# Reading an antibody interface with a protein adenylyltransferase

The target is a protein adenylyltransferase, or possibly one domain of it: MELEKILETIRRIKPTLEKRYKVKSLALFGSYVRGEQKKTSDVDILVEFSEDADLFDLIALEEFLTEKLGIKVDVVPKNALRSELRESVFREAIKV

The starting binder is an antibody Fv: VH: QVQLVQSGAEVKKPGSSVKVSCKASGYTFIGHYLHWVRQAPGQGLEWMGEILLFRDRTDYNQRFKGRVTITADESTSTAYMELSSLRSEDTAVYYCARSKNIIHHVIYIWGQGTLVTVSS VL: DIVMTQTPLSLSVTPGQPASISCRSSQSLEYDDDNTRLHWYLQKPGQSPQLLIYELSKRASGVPDRFSGSGSGTDFTLKISRVEAEDVGVYYCMQDLGLPDTFGQGTKLEIK

Predicted structure:
């Protein structure tokens, strides 16, 4: 699946993500943004959640996005982002 | 409701290892970061590393150069920190601490601390 | 490593008077939507650290509103509007944006 189709799909469902999944904002990053993805690559999505979100909201969002994209989605909460993804996320993220 | 209860104080010789335990209760163990932070006598706080079981993720402060190992046993809700090749400079109180949740990484709940004394 | 520098390192305050503690980071702690990974802890004598302020300005549960956090970019401030005897201890700023997490050196607050 191409980057443009992934972005289009997420943009189309964004109102649902905001209303039902406690999403305040989201951005794509990682191999799909860099054009380095393999068939087994996950789609990496940086998500800012509302303050009251928890583990169950993260799981539900990952499952919903994986279903809509047909590709495994890794949700990274913005307030937990660090380690090996920090530099790449700051430079490459595409807001949706 | 959430508690982190650490193992008791230890006295160790230089060159040995220490393993400190941290038993968690009152919440879903795999869904939080668990951190280790130490404090030498009269000194500030130094972060050693963290574990998140939900993602099978462990990260370390590189200052310890592979001397620290953080593990956890989900069945007992217990985390462990092992520090090897002990030196006198490793004398400190060792804290385990838990993040607010998986969404907010910030360290929130702290154990009572474990004094490890390294002396010849 | 992101270096966190606190000033002053020691502070003596008469009860009822305000106090202010500064923290400076070697790198910006902001994201592009004003989320700031800067936190404040208090370690009272003989106790474990406790979270006071998280993500720049949010008070942790049970923290009195006389404590407030502010700042931007690399410069941050913890304010106590009226110091009470129970506020004695060492205050630490901390960042968890970069790996490793890092703390400031600490500011010891004493009652005069």
């Amino acid at each position: 699946m191409e980057l443009e189709k992934i972005l289009e799909t997420i943009r189309r469902i964004k109102p649902t993500l905001e209303k039902r999944y406690k999403v305040k904002s989201l951005a794509l990053f990682g191999s799909y943004v860099r054009g380095e993805q393999k068939k087994t690559s996950d789609v990496d999505i940086l998500v800012e959640f509302s303050e009251d979100a928890d583990l169950f909201d993260l799981i539900a969002l990952e499952e919903f996005l994986t279903e809509k994209l047909g590709i495994k989605v890794d949700v990274v909460p913005k307030n937990a982002l660090r380690s090996e993804l920090r530099e790449s996320v700051f430079r490459e993220a595409i807001k949706v | 409701q959430v508690q982190l209860v650490q193992s008791g104080a230890e006295v160790k010789k230089p060159g040995s290892s220490v393993k400190v335990s941290c038993k968690a209760s009152g919440y879903t163990f795999i869904g939080h970061y668990l951190h280790w932070v130490r404090q030498a006598p009269g000194q500030g706080l130094e972060w050693m590393g963290e574990i998140l079981l939900f993602r099978d993720r462990t990260d370390y402060n590189q200052r310890f150069k592979g001397r620290v190992t953080i593990t956890a046993d989900e069945s007992t809700s217990t985390a462990y920190m092992e520090l090897s090749s002990l030196r006198s400079e490793d004398t400190a109180v060792y804290y385990c601490a838990r993040s607010k949740n998986i969404i907010h990484h910030v360290i929130y709940i702290w154990g009572q601390g474990t004094l490890v004394t390294v002396s010849s | 490593d992101i270096v966190m520098t606190q000033t002053p390192l020691s502070l003596s305050v008469t009860p009822g008077q305000p106090a202010s503690i500064s923290c400076r980071s070697s790198q910006s702690l902001e994201y592009d939507d004003d989320n700031t990974r800067l936190h404040w802890y208090l370690q009272k004598p003989g106790q474990s650290p406790q979270l006071l302020i998280y993500e720049l300005s949010k008070r942790a549960s049970g923290v009195p509103d006389r404590f407030s956090g502010s700042g931007s970019g690399t410069d941050f401030t913890l304010k106590i509007s009226r110091v009470e005897a129970e506020d004695v201890g060492v205050y630490y700023c901390m960042q968890d944006l970069g790996l490793p997490d890092t703390f400031g050196q600490g500011t010891k607050l004493e009652i005069k």

Heavy-chain residues carry the prefix H:, light-chain residues carry L:, and target residues have no prefix. Numbering runs sequentially along each chain and follows no antibody scheme. Every structure and every effect on binding described here comes from computation, not experiment.

The site combines a largely nonpolar patch (F49, A53, L55, L58, I59 and P77) with a more polar stretch from K78 to R86. In the starting model, CDR-H2 and CDR-H3 cover the patch, and CDR-L1 lies along K78 to L81. H:E50 and L:D101 form salt bridges with R82, while L:K58 pairs with E51.

Each variant is built on and compared with the working design, the best design up to that point.

## The CDR-H3 tip and CDR-L1

The first variant is H:T28I + H:I103F + L:Y31F. H:T28 has no stable contact, H:I103 rests against F49, A53, D54, L58 and P77, and L:Y31 lies on K78, L81 and F90. Carrying these mutations, the binder improves in predicted binding, and this becomes the working design.

H:I28 now reaches F56, and H:F103 meets the same residues as the isoleucine did. L:F31 adds packing with N79 and R86 and a backbone hydrogen bond to R86. Greater burial of nonpolar surface is a plausible cause, though no single mutation can take the credit.

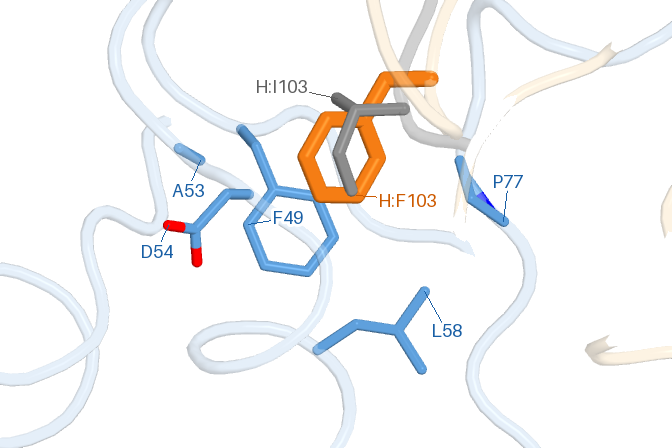
H:I103F, with the old side chain in gray, the new one in orange, and target residues F49, A53, D54, L58 and P77 in blue. These views use one predicted model apiece and draw its polar contacts as dashes; the text follows the consensus of the predictions, so the two can differ.

H:F103S + L:F31D replaces the ring beside F49 and L58 and the ring beside K78 and F90. Under these mutations, predicted affinity falls sharply. The binder cannot be placed reliably, so new contacts are unknown. Small polar side chains probably cannot replace the packing that the rings supply.

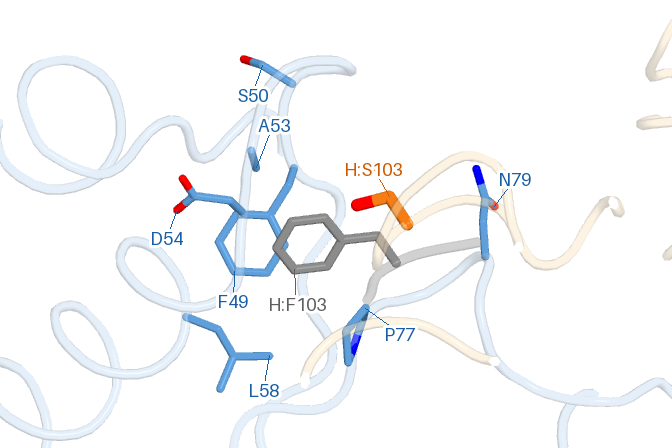
H:F103S with target residues F49, S50, A53, D54, L58, P77 and N79.

In H:K100V + H:F103Y + L:D101T, the outgoing lysine grazes E51, the phenylalanine sits in the nonpolar patch, and the aspartate pairs with R82. Modelled recognition of the target is poorer in this variant.

H:V100 has no stable contact. H:Y103 touches L58, P77 and A80 but leaves F49, A53 and D54, and L:T101 offers R82 a hydrogen bond in place of a salt bridge. The added hydroxyl may suit the patch poorly, and the lost charge pair may also matter.

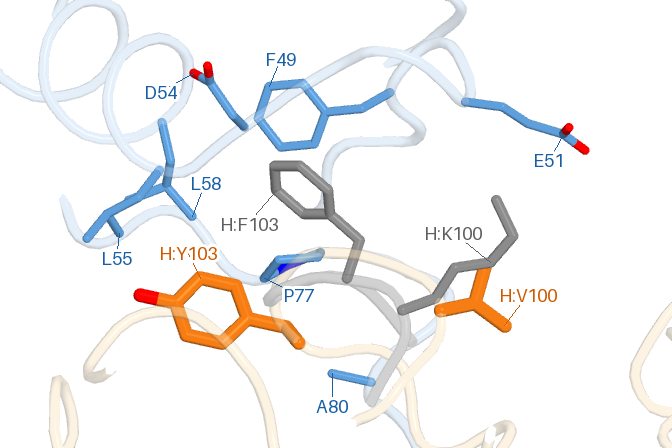
H:F103Y + H:K100V with target residues F49, E51, D54, L55, L58, P77 and A80.

## Around L55, E51 and R82

H:H32Y + H:F54Y + L:R37L changes a histidine with no steady partner, a phenylalanine lying on L55, L58 and I59, and an arginine that touches N79 and hydrogen-bonds to its backbone. With these mutations, the binder is predicted to be severely impaired relative to the working design. No dependable complex emerges. A leucine side chain cannot make the arginine's hydrogen bond, but its share of the loss is unknown.

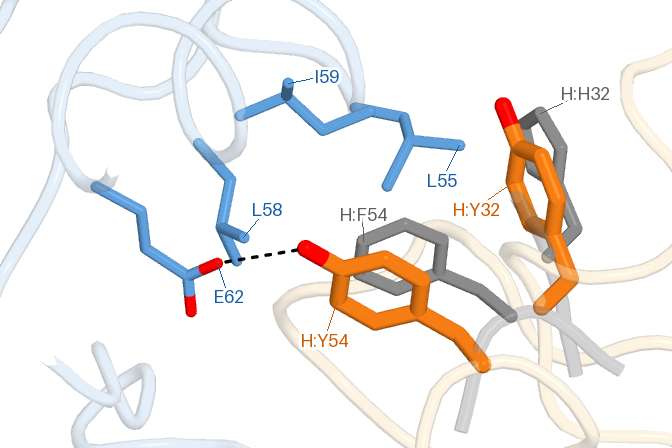
H:F54Y + H:H32Y with target residues L55, L58, I59 and E62.

Next comes H:Y33T + L:Y54N + L:D96E. H:Y33 brushes A80, L:Y54 hydrogen-bonds to E51, and the backbone of L:D96 hydrogen-bonds to R82. Computed affinity goes down.

Neither H:T33 nor L:N54 holds a contact, and L:E96 only skims R82, which also loses its hydrogen bond from H:H105. A thinner polar network around E51 and R82 is the likely cost.

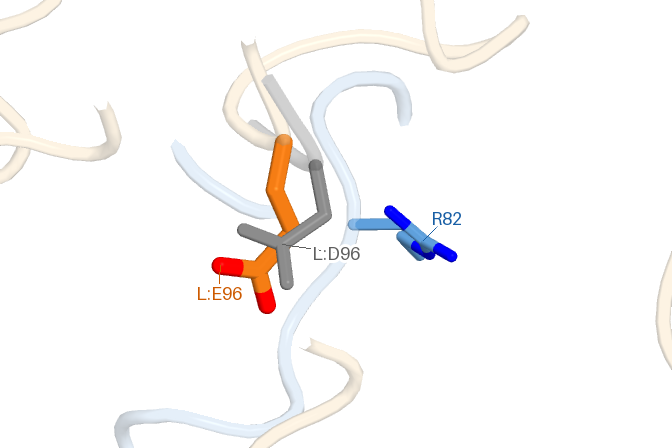
L:D96E with target residue R82.

Consider H:I30F + H:K100N + H:H105Y. H:I30 leans on L55, H:K100 just reaches E51, and H:H105 packs against A80 and R82, hydrogen-bonding to R82 and the A80 backbone. In this variant, predicted recognition is much poorer, and the binding geometry is uncertain. Tyrosine may be unable to reproduce the hydrogen bonds of the smaller histidine, although the other mutations could contribute.

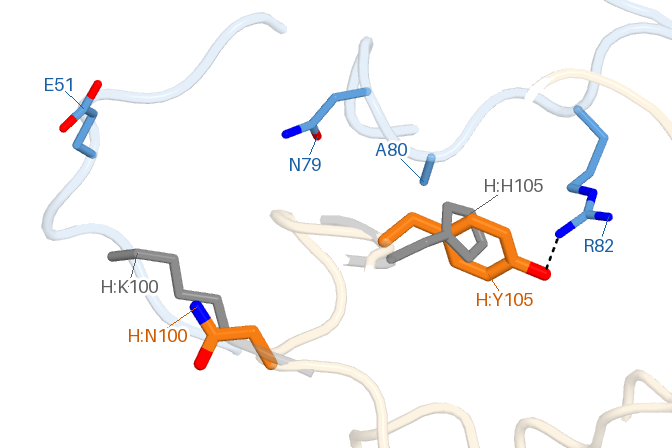
H:H105Y + H:K100N with target residues E51, N79, A80 and R82.

H:F103Y + L:F31W + L:D101Y alters the ring in the nonpolar patch, the ring beside K78 and F90, and a salt-bridge partner of R82. Carrying this set, the binder is greatly impaired in modelled binding and has no trustworthy placement. All three side chains grow and one loses its charge, so crowding and weaker pairing with R82 are reasonable suspects.

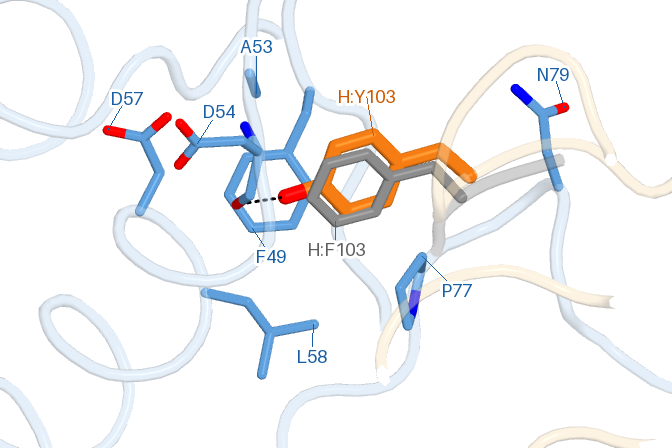
H:F103Y with target residues F49, A53, D54, D57, L58, P77 and N79.

## The stretch from N79 to E84

In H:Y33F + H:E50A + L:N35L, the original residues respectively brush A80, form a salt bridge with R82 and hydrogen-bond to N79. Under these mutations, expected affinity drops steeply.

H:F33 still brushes A80, H:A50 has no lasting contact, and L:L35 touches N79 without a hydrogen bond. H:H105 leaves A80, and H:R57 now lies close to R82. Removing the glutamate may therefore cost an attraction and also leave neighbouring positive charges uncompensated.

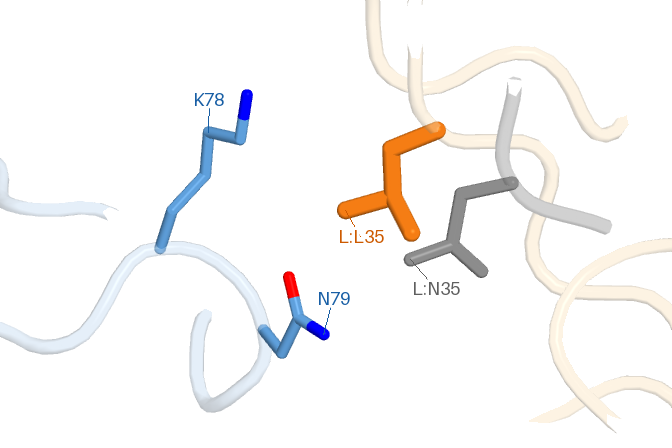
L:N35L with target residues K78 and N79.

L:R37L + L:G98E replaces the arginine bonded to the N79 backbone and a glycine in glancing contact with R82, S83 and E84. Recognition is predicted to be poorer in this variant.

L:E98 settles against S83, but L:L37 has no stable contact. The hydrogen bonds from L:N35 to N79, L:L97 to S83 and L:L99 to E84 also disappear, suggesting a looser light-chain hold on this stretch.

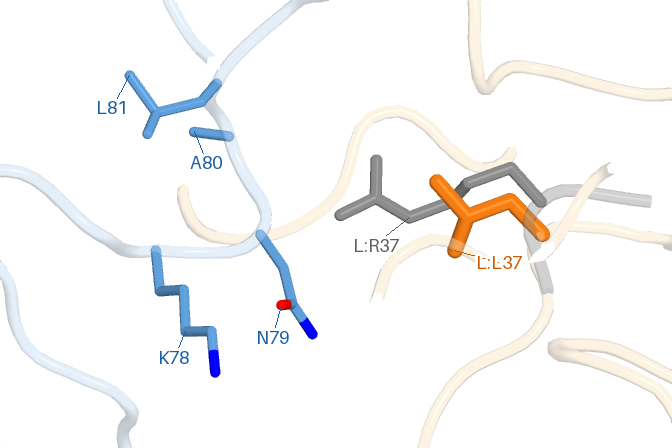
L:R37L with target residues K78, N79, A80 and L81.

## The L55 helix and the light-chain loops

H:I102D + L:R37K changes an isoleucine lying on L55 and L58, along with the arginine at the N79 backbone. With this pair, the binder is strongly impaired in computed binding. The complex is too uncertain to read contacts from. Aspartate may be costly beside the two leucines, and lysine may not match arginine's hydrogen-bond geometry.

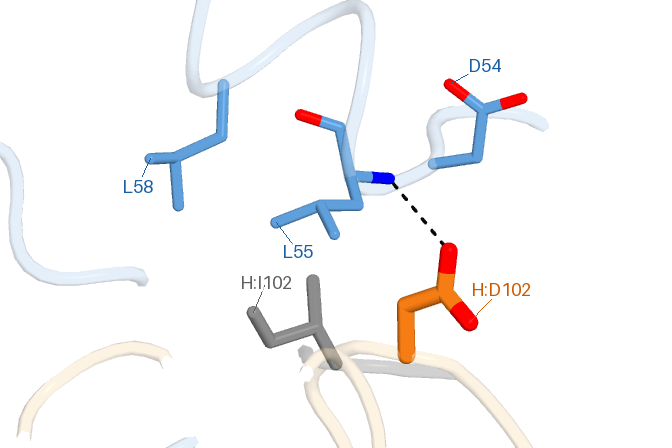
H:I102D with target residues D54, L55 and L58.

H:I102P + L:L99I changes the same isoleucine and a leucine that touches R82 while its backbone bonds to E84. Under these mutations, predicted affinity goes up, and both enter the working design.

H:P102 rests on D54, and L:I99 stays against R82 without the bond to E84. New hydrogen bonds join H:N101 to the E51 backbone and the L:G98 backbone to R82. Proline restricts backbone motion and may hold CDR-H3 in a useful shape, but its effect is not isolated.

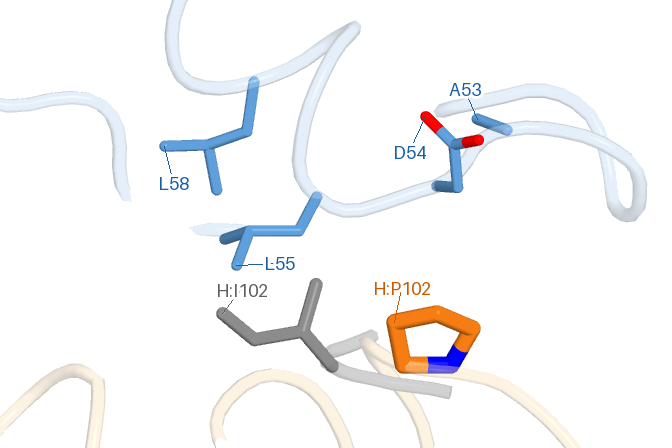
H:I102P with target residues A53, D54, L55 and L58.

Now take H:F54Y + H:R57T + L:G98E. H:F54 covers L55, L58 and I59, H:R57 has no steady contact, and the L:G98 backbone bonds to R82. Modelled recognition is better in this variant, which becomes the working design.

H:Y54 keeps L55 and L58, H:T57 has no steady partner, and L:E98 sits near the like-charged E87. The L:I99 backbone gains a hydrogen bond to S83, while some other light-chain contacts are lost. These contacts do not readily explain the gain. Both H:F54Y and L:G98E appear earlier in losing variants that include L:R37L, so a losing combination does not rule out each of its members.

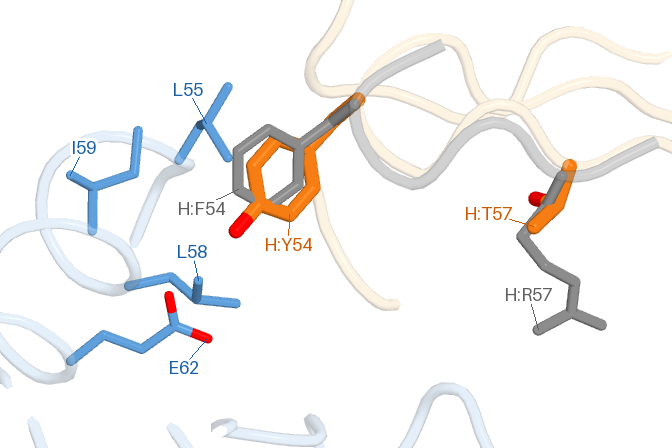
H:F54Y + H:R57T with target residues L55, L58, I59 and E62.

## CDR-H3 between D54 and A80

In H:P102R + H:F103L + L:E30Q, the outgoing proline touches D54 and the glutamate grazes R86. The phenylalanine occupies the nonpolar patch and by now shares a backbone-to-backbone hydrogen bond with A80. Carrying these mutations, the binder is predicted to bind far more weakly, with no reliable placement. Losing the proline's constraint together with the ring's broad surface may unsettle the loop.

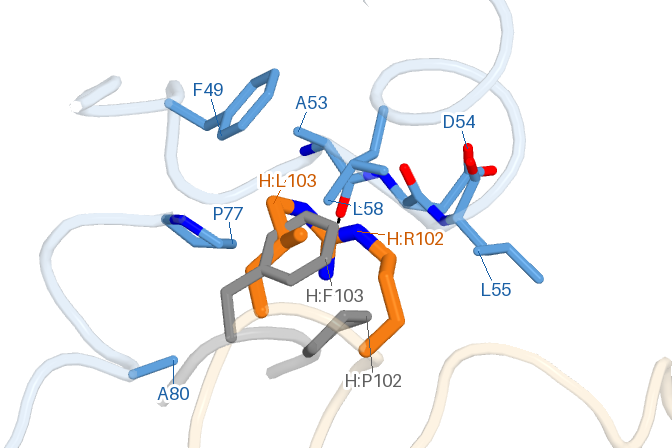
H:F103L + H:P102R with target residues F49, A53, D54, L55, L58, P77 and A80.

H:T57R + H:F103G + L:E98G changes the same phenylalanine and restores the starting residues at H:T57, which has no stable partner, and L:E98, which lies near E87. Computed affinity falls a long way, and no credible arrangement is found. The two reversions recover residues present in earlier working designs, so suspicion falls mainly on H:F103G, which removes the ring and adds flexibility.

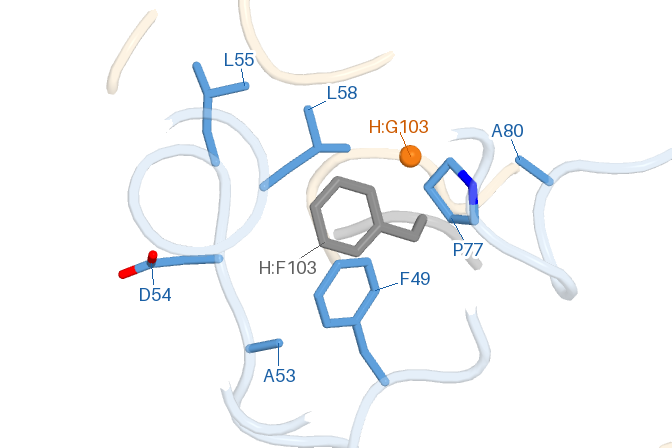
H:F103G with target residues F49, A53, D54, L55, L58, P77 and A80.

H:F103M + H:H105I + L:E55Y replaces that ring, the histidine bonded to A80 and R82, and a glutamate near the like-charged E51. In this variant, predicted recognition is much poorer.

H:M103 retains the phenylalanine's contacts, H:I105 touches A80 and R82 without hydrogen bonds, and L:Y55 skims N79. Elsewhere, L:F31 leaves K78 and N79. The missing histidine bonds are a plausible cause, though methionine may also pack less well against the same neighbours.

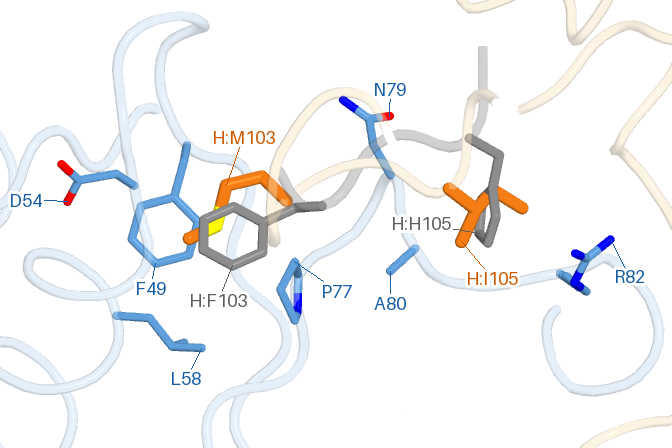
H:F103M + H:H105I with target residues F49, D54, L58, P77, N79, A80 and R82.

H:P102D + L:D96Q changes the proline on D54 and the aspartate whose backbone bonds to R82. With these mutations, the binder is heavily impaired in modelled binding.

H:D102 touches D54 and hydrogen-bonds to the L55 backbone, L:Q96 scarcely reaches R82, and L:R37 loses its bond to N79. Placing an acid beside D54 and weakening the light-chain network probably outweigh the new bonding.

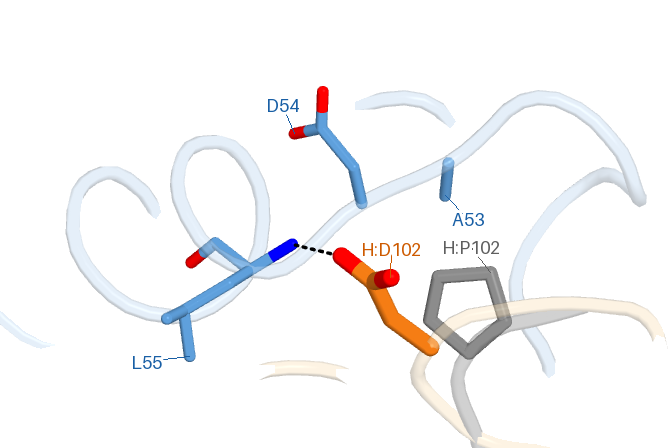
H:P102D with target residues A53, D54 and L55.

## The whole interface

The best design overall is the working design established by H:F54Y + H:R57T + L:G98E. It differs from the start by H:T28I + H:F54Y + H:R57T + H:I102P + H:I103F + L:Y31F + L:G98E + L:L99I, and its predicted binding is far better.

Its sequence is: VH: QVQLVQSGAEVKKPGSSVKVSCKASGYIFIGHYLHWVRQAPGQGLEWMGEILLYRDTTDYNQRFKGRVTITADESTSTAYMELSSLRSEDTAVYYCARSKNPFHHVIYIWGQGTLVTVSS VL: DIVMTQTPLSLSVTPGQPASISCRSSQSLEFDDDNTRLHWYLQKPGQSPQLLIYELSKRASGVPDRFSGSGSGTDFTLKISRVEAEDVGVYYCMQDLEIPDTFGQGTKLEIK

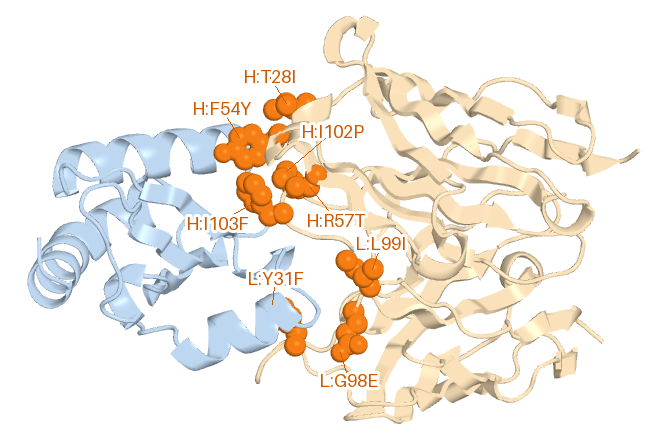
The final complex, with the target in pale blue, the binder in pale orange, and side chains that differ from the start as orange spheres.

The predictions favor nonpolar packing supported by specific polar contacts, although every preference is inferred from mutations made in groups. They favor phenylalanine at H:103 against F49, L58 and P77, preceded by proline at H:102, and another phenylalanine at L:31 against K78, R86 and F90. Isoleucines at H:28 and H:30 and an aromatic ring at H:54 cover the helix bearing L55, F56 and L58.

On the polar side, they favor the acids H:E50 and L:D101 around R82, with hydrogen bonds from H:H105 and the backbone of L:D96. L:R37 and L:Y54 supply hydrogen bonds to the N79 backbone and E51, respectively. Salt bridges from L:D32 to K78, and from H:K100 and L:K58 to E51, add to the modelled interface.

The predictions argue against replacing H:F103 with a smaller, more flexible or hydroxyl-bearing residue, placing aspartate at H:102, or placing aspartate or tryptophan at L:31. They also disfavor removing the acids around R82 and giving up the hydrogen bonds of H:H105 or L:R37.